Designing a nanobody against muconolactone Delta-isomerase

The binder covers a largely helical surface of Variovorax muconolactone Delta-isomerase, together with neighboring loop residues. All structures and binding effects here are computed, and none has been checked by experiment.

Target sequence: MQFMLNIDFTMPAHFTPQEALALRGLENAHALALMEQKVLLGIWRVVGRTSNFSLWQAPTLEALHATLSALPMFPFMKIQVTPLIEHPVAAAFAQHHEGGLA

Starting nanobody: QVQLVESGGGLVQAGGSLRLSCAASGRTGSINYMGWFRQAPGKEREFVAAINVKTGSTYYADSVKGRFTISRDNAKNTVYLQMNSLKPEDTAVYYCAALHISRSGDKPYPIVYWGQGTQVTVSS

Here is the predicted structure of the unmutated complex.
């Protein structure tokens, strides 16, 4: 199953630069690992903000939640989840693309 | 209340190897991650590698993946960074770090303990 997430970060006012640096570094490393596992399929910066839109893949809602909950910065995230299904145009294109059959 | 002591830095030729060690002492039971950051002159401190001390999962900056390996011994108070295929751009002070996300009170916040740093210099 695929999901488009919009993730906003709420940084507490008491964050020191060192705390923010450590958390961001560790969070980015987790994101890289998830990209290698094809759990995180794409991630885009919202222009002018620290938020992102990201495309995620998980077998269930419970699996998606568990993965997000394990992220170091999860306590500071506000997440909107949009579940996705294959669009009929994409399905038709895939079927026609297999039409390499004569 | 957590103290971190690094060792193993030094001077090495490009293509060479070094192994860094970080011994943790004090109240280590609440630590979630241990790992390494580095800071080159005139640059911000950057993430290198970390290990989740509860699950054993390892994480790497893209620039070091495949060359560096983080590990923890069975006593779980010492982490190592094996640095192979070293490049001049790896030259930096390497800091051990331990991270705990406190849930005391109404708001979560990170607690980060830093070591004193150990110099790694890679000559061409």
């Amino acid at each position: 199953m695929q999901f488009m997430l919009n993730i906003d970060f709420t940084m507490p006012a008491h964050f020191t630069p060192q705390e923010a640096l450590a958390l961001r570094g560790l969070e980015n490393a987790h994101a890289l690992a998830l990209m290698e596992q094809k759990v995180l399929l794409g991630i885009w910066r919202v222009v002018g903000r620290t938020s992102n839109f990201s495309l995620w893949q998980a077998p269930t809602l419970e699996a998606l939640h568990a993965t997000l909950s394990a992220l170091p910065m999860f306590p500071f995230m506000k997440i909107q989840v949009t579940p996705l299904i294959e669009h009929p145009v994409a399905a038709a294109f895939a079927q026609h693309h297999e039409g390499g059959l004569a | 209340q957590v103290q971190l002591v690094e060792s193993g830095g030094g001077l090495v030729q490009a293509g060479g190897s070094l192994r860094l060690s970080c011994a943790a002492s004090g109240r280590t039971g609440s630590i979630n991650y241990m790992g390494w950051f580095r800071q080159a002159p005139g640059k911000e401190r950057e993430f290198v590698a970390a290990i989740n001390v509860k699950t054993g999962s390892t994480y790497y900056a893209d620039s070091v993946k495949g060359r560096f390996t983080i590990s923890r011994d069975n006593a779980k108070n010492t982490v190592y960074l094996q640095m192979n295929s070293l490049k001049p751009e790896d030259t930096a002070v390497y800091y051990c770090a331990a991270l705990h996300i406190s849930r005391s009170g109404d708001k979560p916040y990170p607690i980060v303990y830093w070591g004193q740093g150990t110099q790694v210099t890679v000559s061409s």

Numbering runs sequentially along each chain, without an antibody scheme. Residues belong to the binder unless identified as the target's. Each variant is compared with the parent sequence, the best design so far.

What follows from p.Tyr33Trp in CDR1 and p.Val112Lys in CDR3? Result: The predicted effect is strongly negative. In the parent sequence, Tyr33 lies against target Leu26 and hydrogen-bonds to target His30, while Val112 touches target Glu19 and Ala22. The variant cannot be placed reliably, so harm from the added bulk or charge is only a possibility.

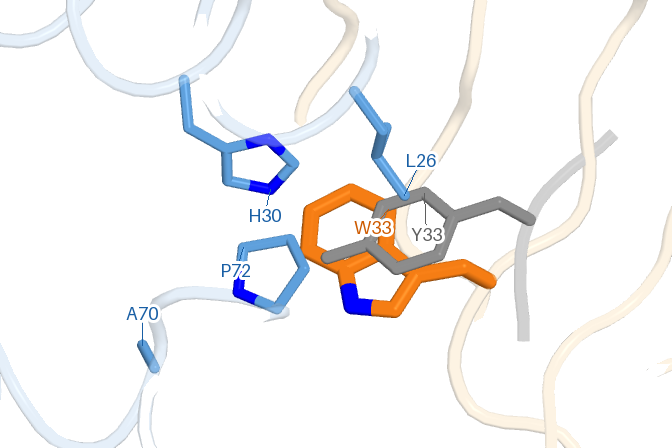
Close-up of p.Tyr33Trp near target Leu26, His30 and Pro72, with the old side chain gray, the new one orange and target residues blue. Here and below, any dashes link polar atoms that lie close in one sampled model; the description keeps to bonds found in a majority of the models.

How do p.Met34Val in CDR1 and p.Pro110Leu in CDR3 fare? Result: The variant comes out ahead in the prediction and becomes the parent sequence. Leu110 keeps proline's contacts with target Phe15 and Leu23 and also reaches target Glu19, while Leu99 and Arg103 gain contacts. Position 34 makes no lasting contact either way. Leucine's longer reach may suit this hydrophobic patch, though neither edit is isolated.

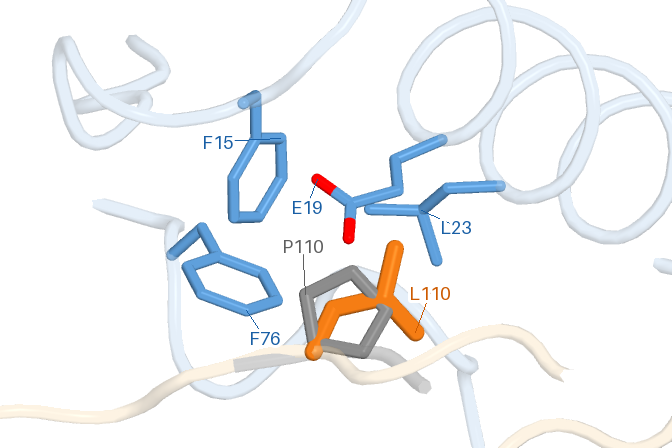
The p.Pro110Leu edit beside target Phe15, Glu19, Leu23 and Phe76.

What about p.Tyr33Phe with p.Ala50Pro in CDR2? Result: The pair is predicted to be highly damaging, and no dependable binding arrangement emerges. Phenylalanine lacks the hydroxyl that can bond to target His30. Ala50 only grazes target Leu26, but proline there might distort the binder's strand.

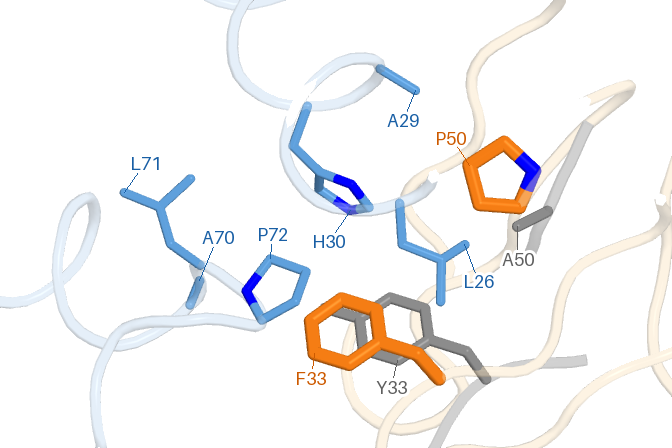
The p.Tyr33Phe and p.Ala50Pro edits near target Leu26, Ala29 and His30.

How does p.Tyr33Ile do alongside p.Ile101Lys in CDR3? Result: They are predicted to weaken binding greatly. Ile33 still meets target Leu26 and His30 but cannot make the hydrogen bond, and Lys101 merely brushes target Pro72, where isoleucine rested. The binder shifts and Tyr59 also loses target His30, which may compound the damage.

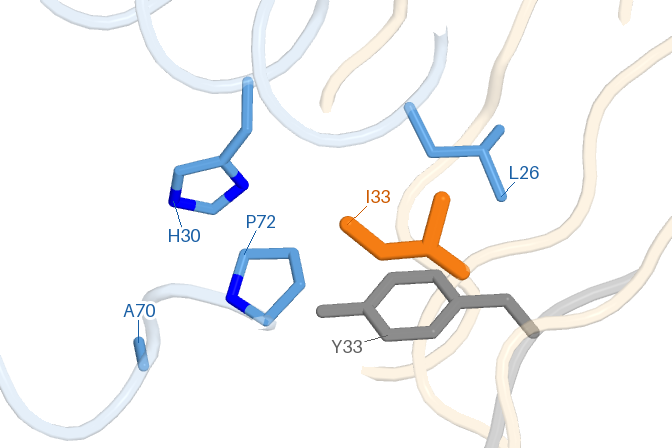
The p.Tyr33Ile edit with target Leu26, His30 and Pro72.

What happens with p.Ala50Ile and p.Tyr59Gln, both in CDR2? Result: The variant falls far behind in the prediction. Ile50 now presses on target Leu26, but Gln59 gives up tyrosine's contacts with target Ala29 and Ala33 and its hydrogen bond to target His30. Tyr33 loses its hold on that histidine too, perhaps crowded by the larger residue at 50.

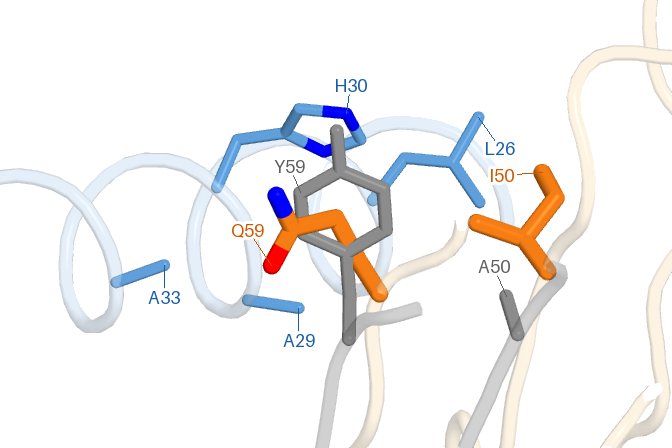
The p.Tyr59Gln and p.Ala50Ile edits facing target Leu26, Ala29, His30 and Ala33.

What comes of p.Tyr33Ser with p.Ile111Thr in CDR3? Result: The predicted effect is positive, and both edits join the parent sequence. Ser33 gives up target Leu26 and Pro72 but keeps the hydrogen bond to target His30. The binder resettles: Asn32 meets target Pro72, framework Phe37 gains target Gly25 and Leu26, and Tyr59 leaves the histidine. A small hydroxyl side chain may allow this fit, although position 111 could contribute without steadily touching the target.

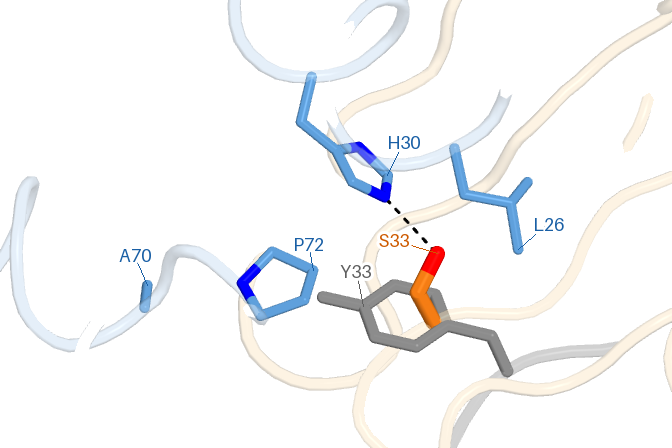
The p.Tyr33Ser edit near target Leu26, His30 and Pro72.

How do p.Asn32Ser and p.Ser33Glu in CDR1 perform? Result: The predicted effect is sharply negative. Glu33 still bonds to target His30, but the shorter Ser32 loses asparagine's contact with target Pro72 and its hydrogen bond to the backbone of target Ala70. Asn52 and Ser57 also lose hydrogen bonds, suggesting that a wider polar network is disturbed.

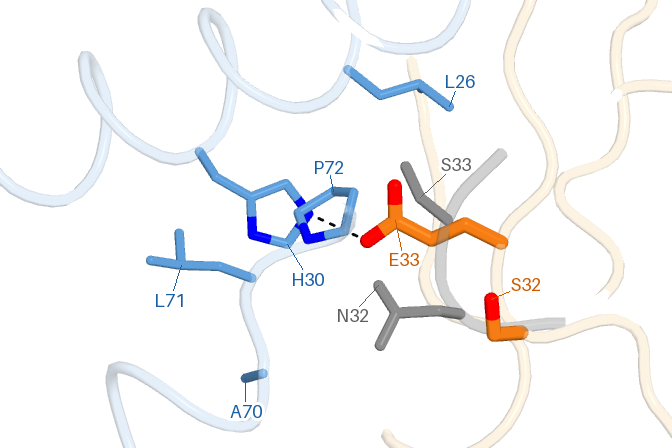
The p.Ser33Glu and p.Asn32Ser edits beside target His30, Ala70 and Pro72.

And if p.Asn32Ser is paired with p.Ser33Tyr? Result: This variant comes out far behind in the prediction. Ser32 again has no stable contact. Tyr33 bonds to target His30 and the Ala70 backbone, yet the binder moves and Phe37 leaves target Leu21, Gly25 and Leu26. Local gains apparently fail to offset the framework's loss.

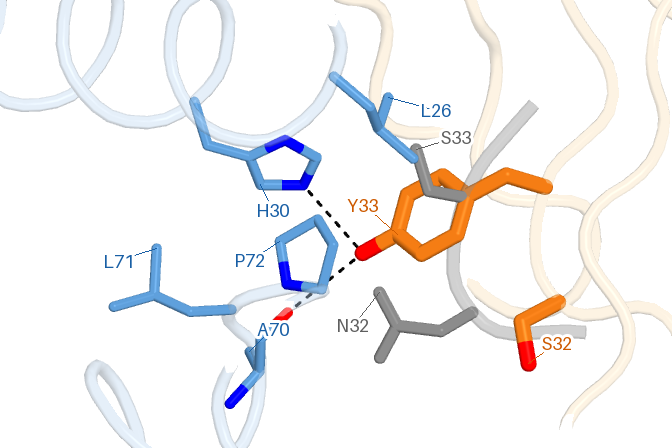
The p.Ser33Tyr and p.Asn32Ser edits with target Leu26, His30, Ala70 and Pro72.

What do p.Ala50Leu and p.Ile51Ser in CDR2 do? Result: They are predicted to weaken binding. Leu50 turns alanine's light touch on target Ala29 and His30 into firm contact, while Ser51 loses a marginal contact with that histidine. Phe37 lets go of target Leu21, and Phe47 of target Gly25, so extra bulk may push the framework away.

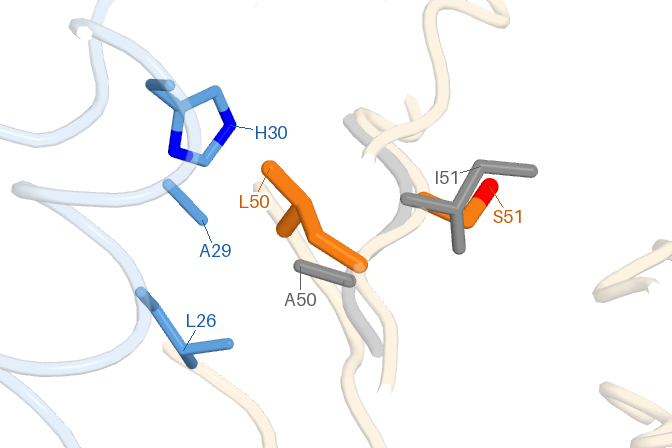
The p.Ala50Leu and p.Ile51Ser edits near target Leu26, Ala29 and His30.

Where do p.Gly35Tyr in CDR1 and p.Thr58Val in CDR2 lead? Result: They are predicted to be severely damaging, leaving the binder's placement uncertain. Gly35 only skims target Leu26, and Thr58 target Ala33. There may be no room for a ring at 35, but no reliable contacts confirm this.

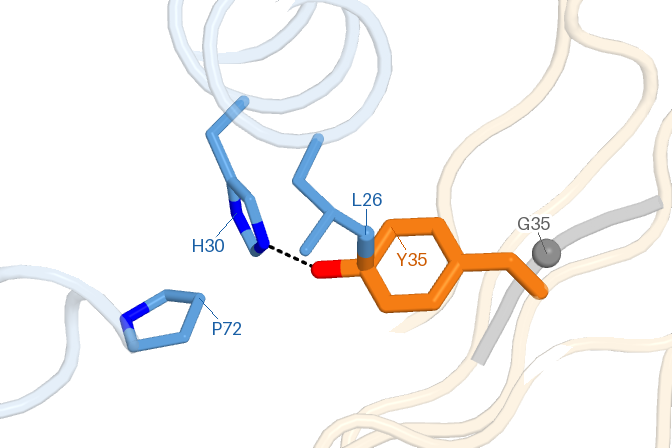
The p.Gly35Tyr edit beside target Leu26, His30 and Pro72.

What is the effect of p.Ile51Val in CDR2 with p.Ala97Phe in CDR3? Result: The prediction puts the variant far behind. Ile51 lightly touches target His30, and Ala97 target Ala22 and Leu26, whereas neither replacement makes steady contact. Ser33 loses the histidine and Phe37 loses target Gly25, suggesting that the edits indirectly reshape the binding face.

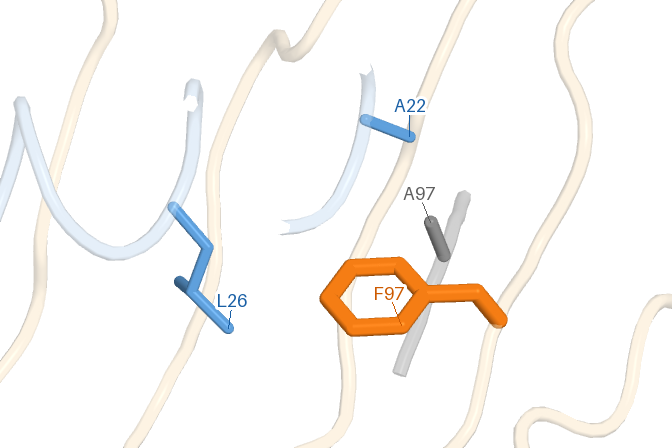
The p.Ala97Phe edit near target Ala22 and Leu26.

How does p.Ser57Ala in CDR2 combine with p.Leu99Thr in CDR3? Result: Predicted binding weakens greatly. Ala57 cannot form serine's hydrogen bond to target Gln37. Leu99 nestles against target Leu23, Leu26 and Pro72, a hydrophobic cluster that the shorter, more polar threonine hardly reaches.

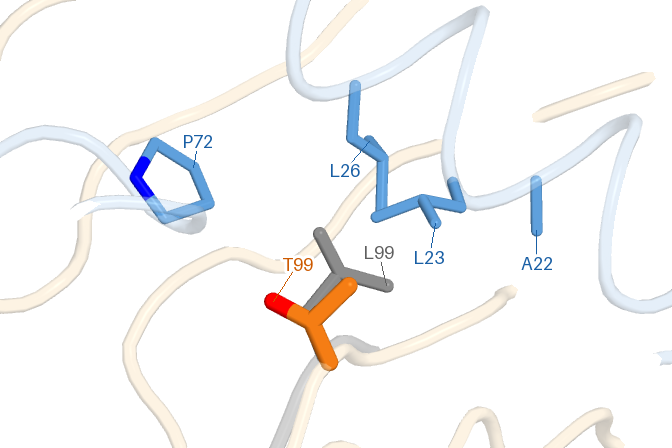
The p.Leu99Thr edit facing target Leu23, Leu26 and Pro72.

What about p.Asn52Leu in CDR2 with p.Leu99Met? Result: The predicted effect is heavily negative. Met99 keeps leucine's hydrophobic partners. Leu52 lies against target Ala29 and His30 but cannot make asparagine's bond to the target Ala70 backbone, and Ser33 loses its bond to the histidine. These polar losses are a plausible cause, though methionine may also fit less well.

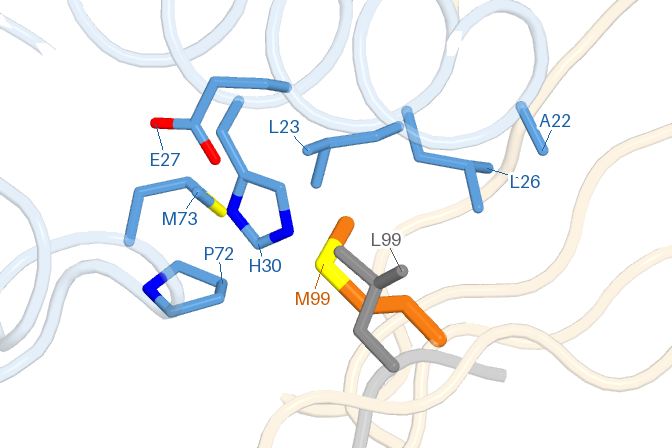
The p.Leu99Met edit among target Leu23, Leu26 and Pro72.

How do p.Ser57Gly and the CDR3 edit p.Pro108Ala fare? Result: They are predicted to be tolerated, with little change, and the parent sequence stays. Ala108 touches target Pro75 and Phe76 as proline does, while Gly57 drops the bond to target Gln37. That bond seems dispensable, making p.Leu99Thr the likelier culprit when paired with p.Ser57Ala.

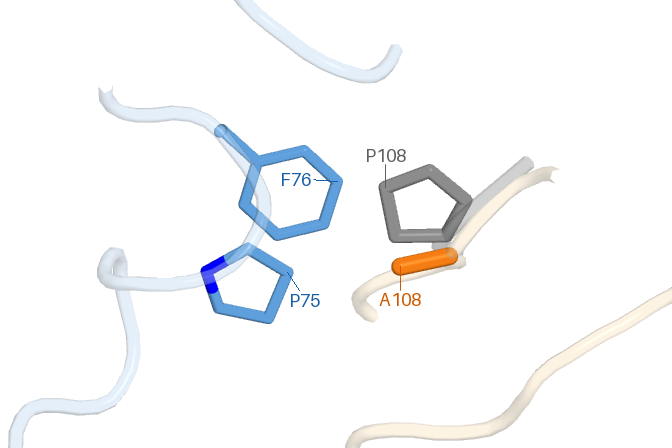
The p.Pro108Ala edit beside target Pro75 and Phe76.

What follows from p.Tyr59Glu and p.Leu99Asn? Result: They are predicted to be very damaging. Tyr59 spans target Ala29, Leu32, Ala33 and Glu36, whereas Glu59 keeps only Ala29 and Leu32 and brings its negative charge near that of Glu36. Polar Asn99 only grazes target Leu23 and Leu26. Charge repulsion and lost hydrophobic contact probably both matter.

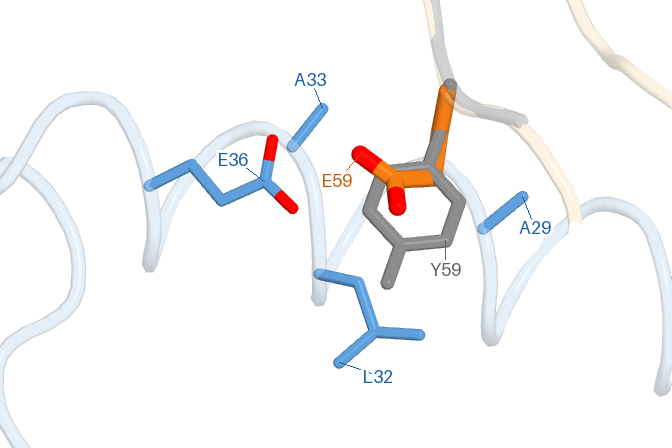
The p.Tyr59Glu edit near target Ala29, Leu32, Ala33 and Glu36.

What happens with p.Ser33Asn and p.Tyr59Asn? Result: The variant lands far behind in the prediction. Asn33 touches target Pro72 instead of bonding to target His30, and Asn32 loses that proline. Asn59 retains only target Ala29, apparently too small to cover the helix as tyrosine does.

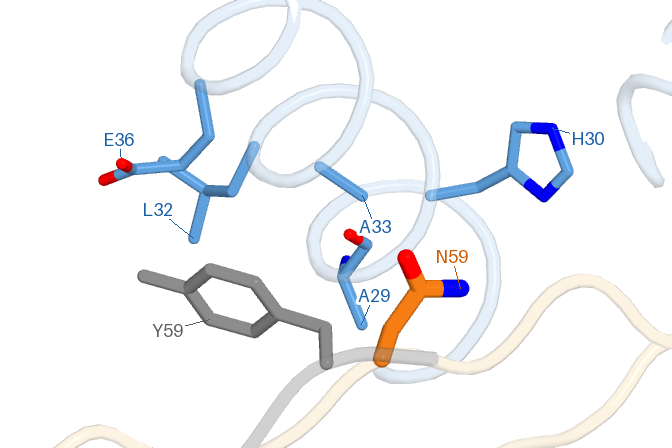
The p.Tyr59Asn edit with target Ala29, Leu32, Ala33 and Glu36.

The best design carries p.Tyr33Ser, p.Met34Val, p.Pro110Leu and p.Ile111Thr. It comes out far ahead of the start in the prediction, with a confidently modeled interface.

Final sequence: QVQLVESGGGLVQAGGSLRLSCAASGRTGSINSVGWFRQAPGKEREFVAAINVKTGSTYYADSVKGRFTISRDNAKNTVYLQMNSLKPEDTAVYYCAALHISRSGDKPYLTVYWGQGTQVTVSS

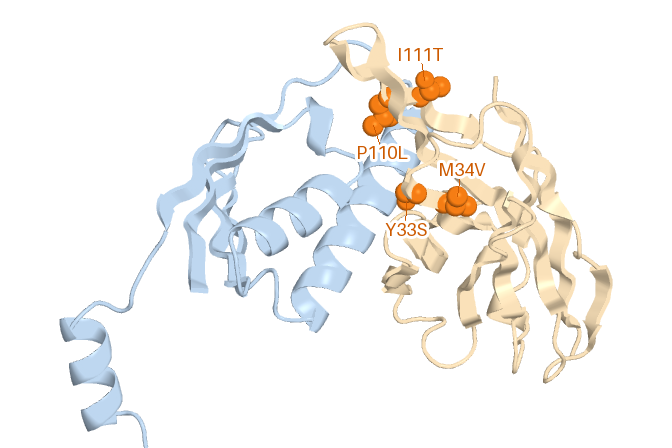
The final complex, with the target pale blue, the binder pale orange and side chains that differ from the start as orange spheres.

For this target, the predictions favor hydrophobic coverage supported by a few polar bonds, although paired edits make each preference an inference. Leu99 fits against target Leu23, Leu26 and Pro72, and Leu110 against target Phe15, Leu23 and Phe76. Framework Phe37, Phe47 and Trp114 cover the target helix from Gln18 to Ala29, and the Tyr59 ring continues along it to target Glu36, which forms a salt bridge with Lys65. The favored polar residues are a small serine at 33, bonding to target His30, and asparagines at 32 and 52, bonding to the target Ala70 backbone. Positions 57 and 108 appear more forgiving. The predictions argue against bulk at 35, 50 and 97, short polar residues at 99, and smaller or acidic replacements for Tyr59.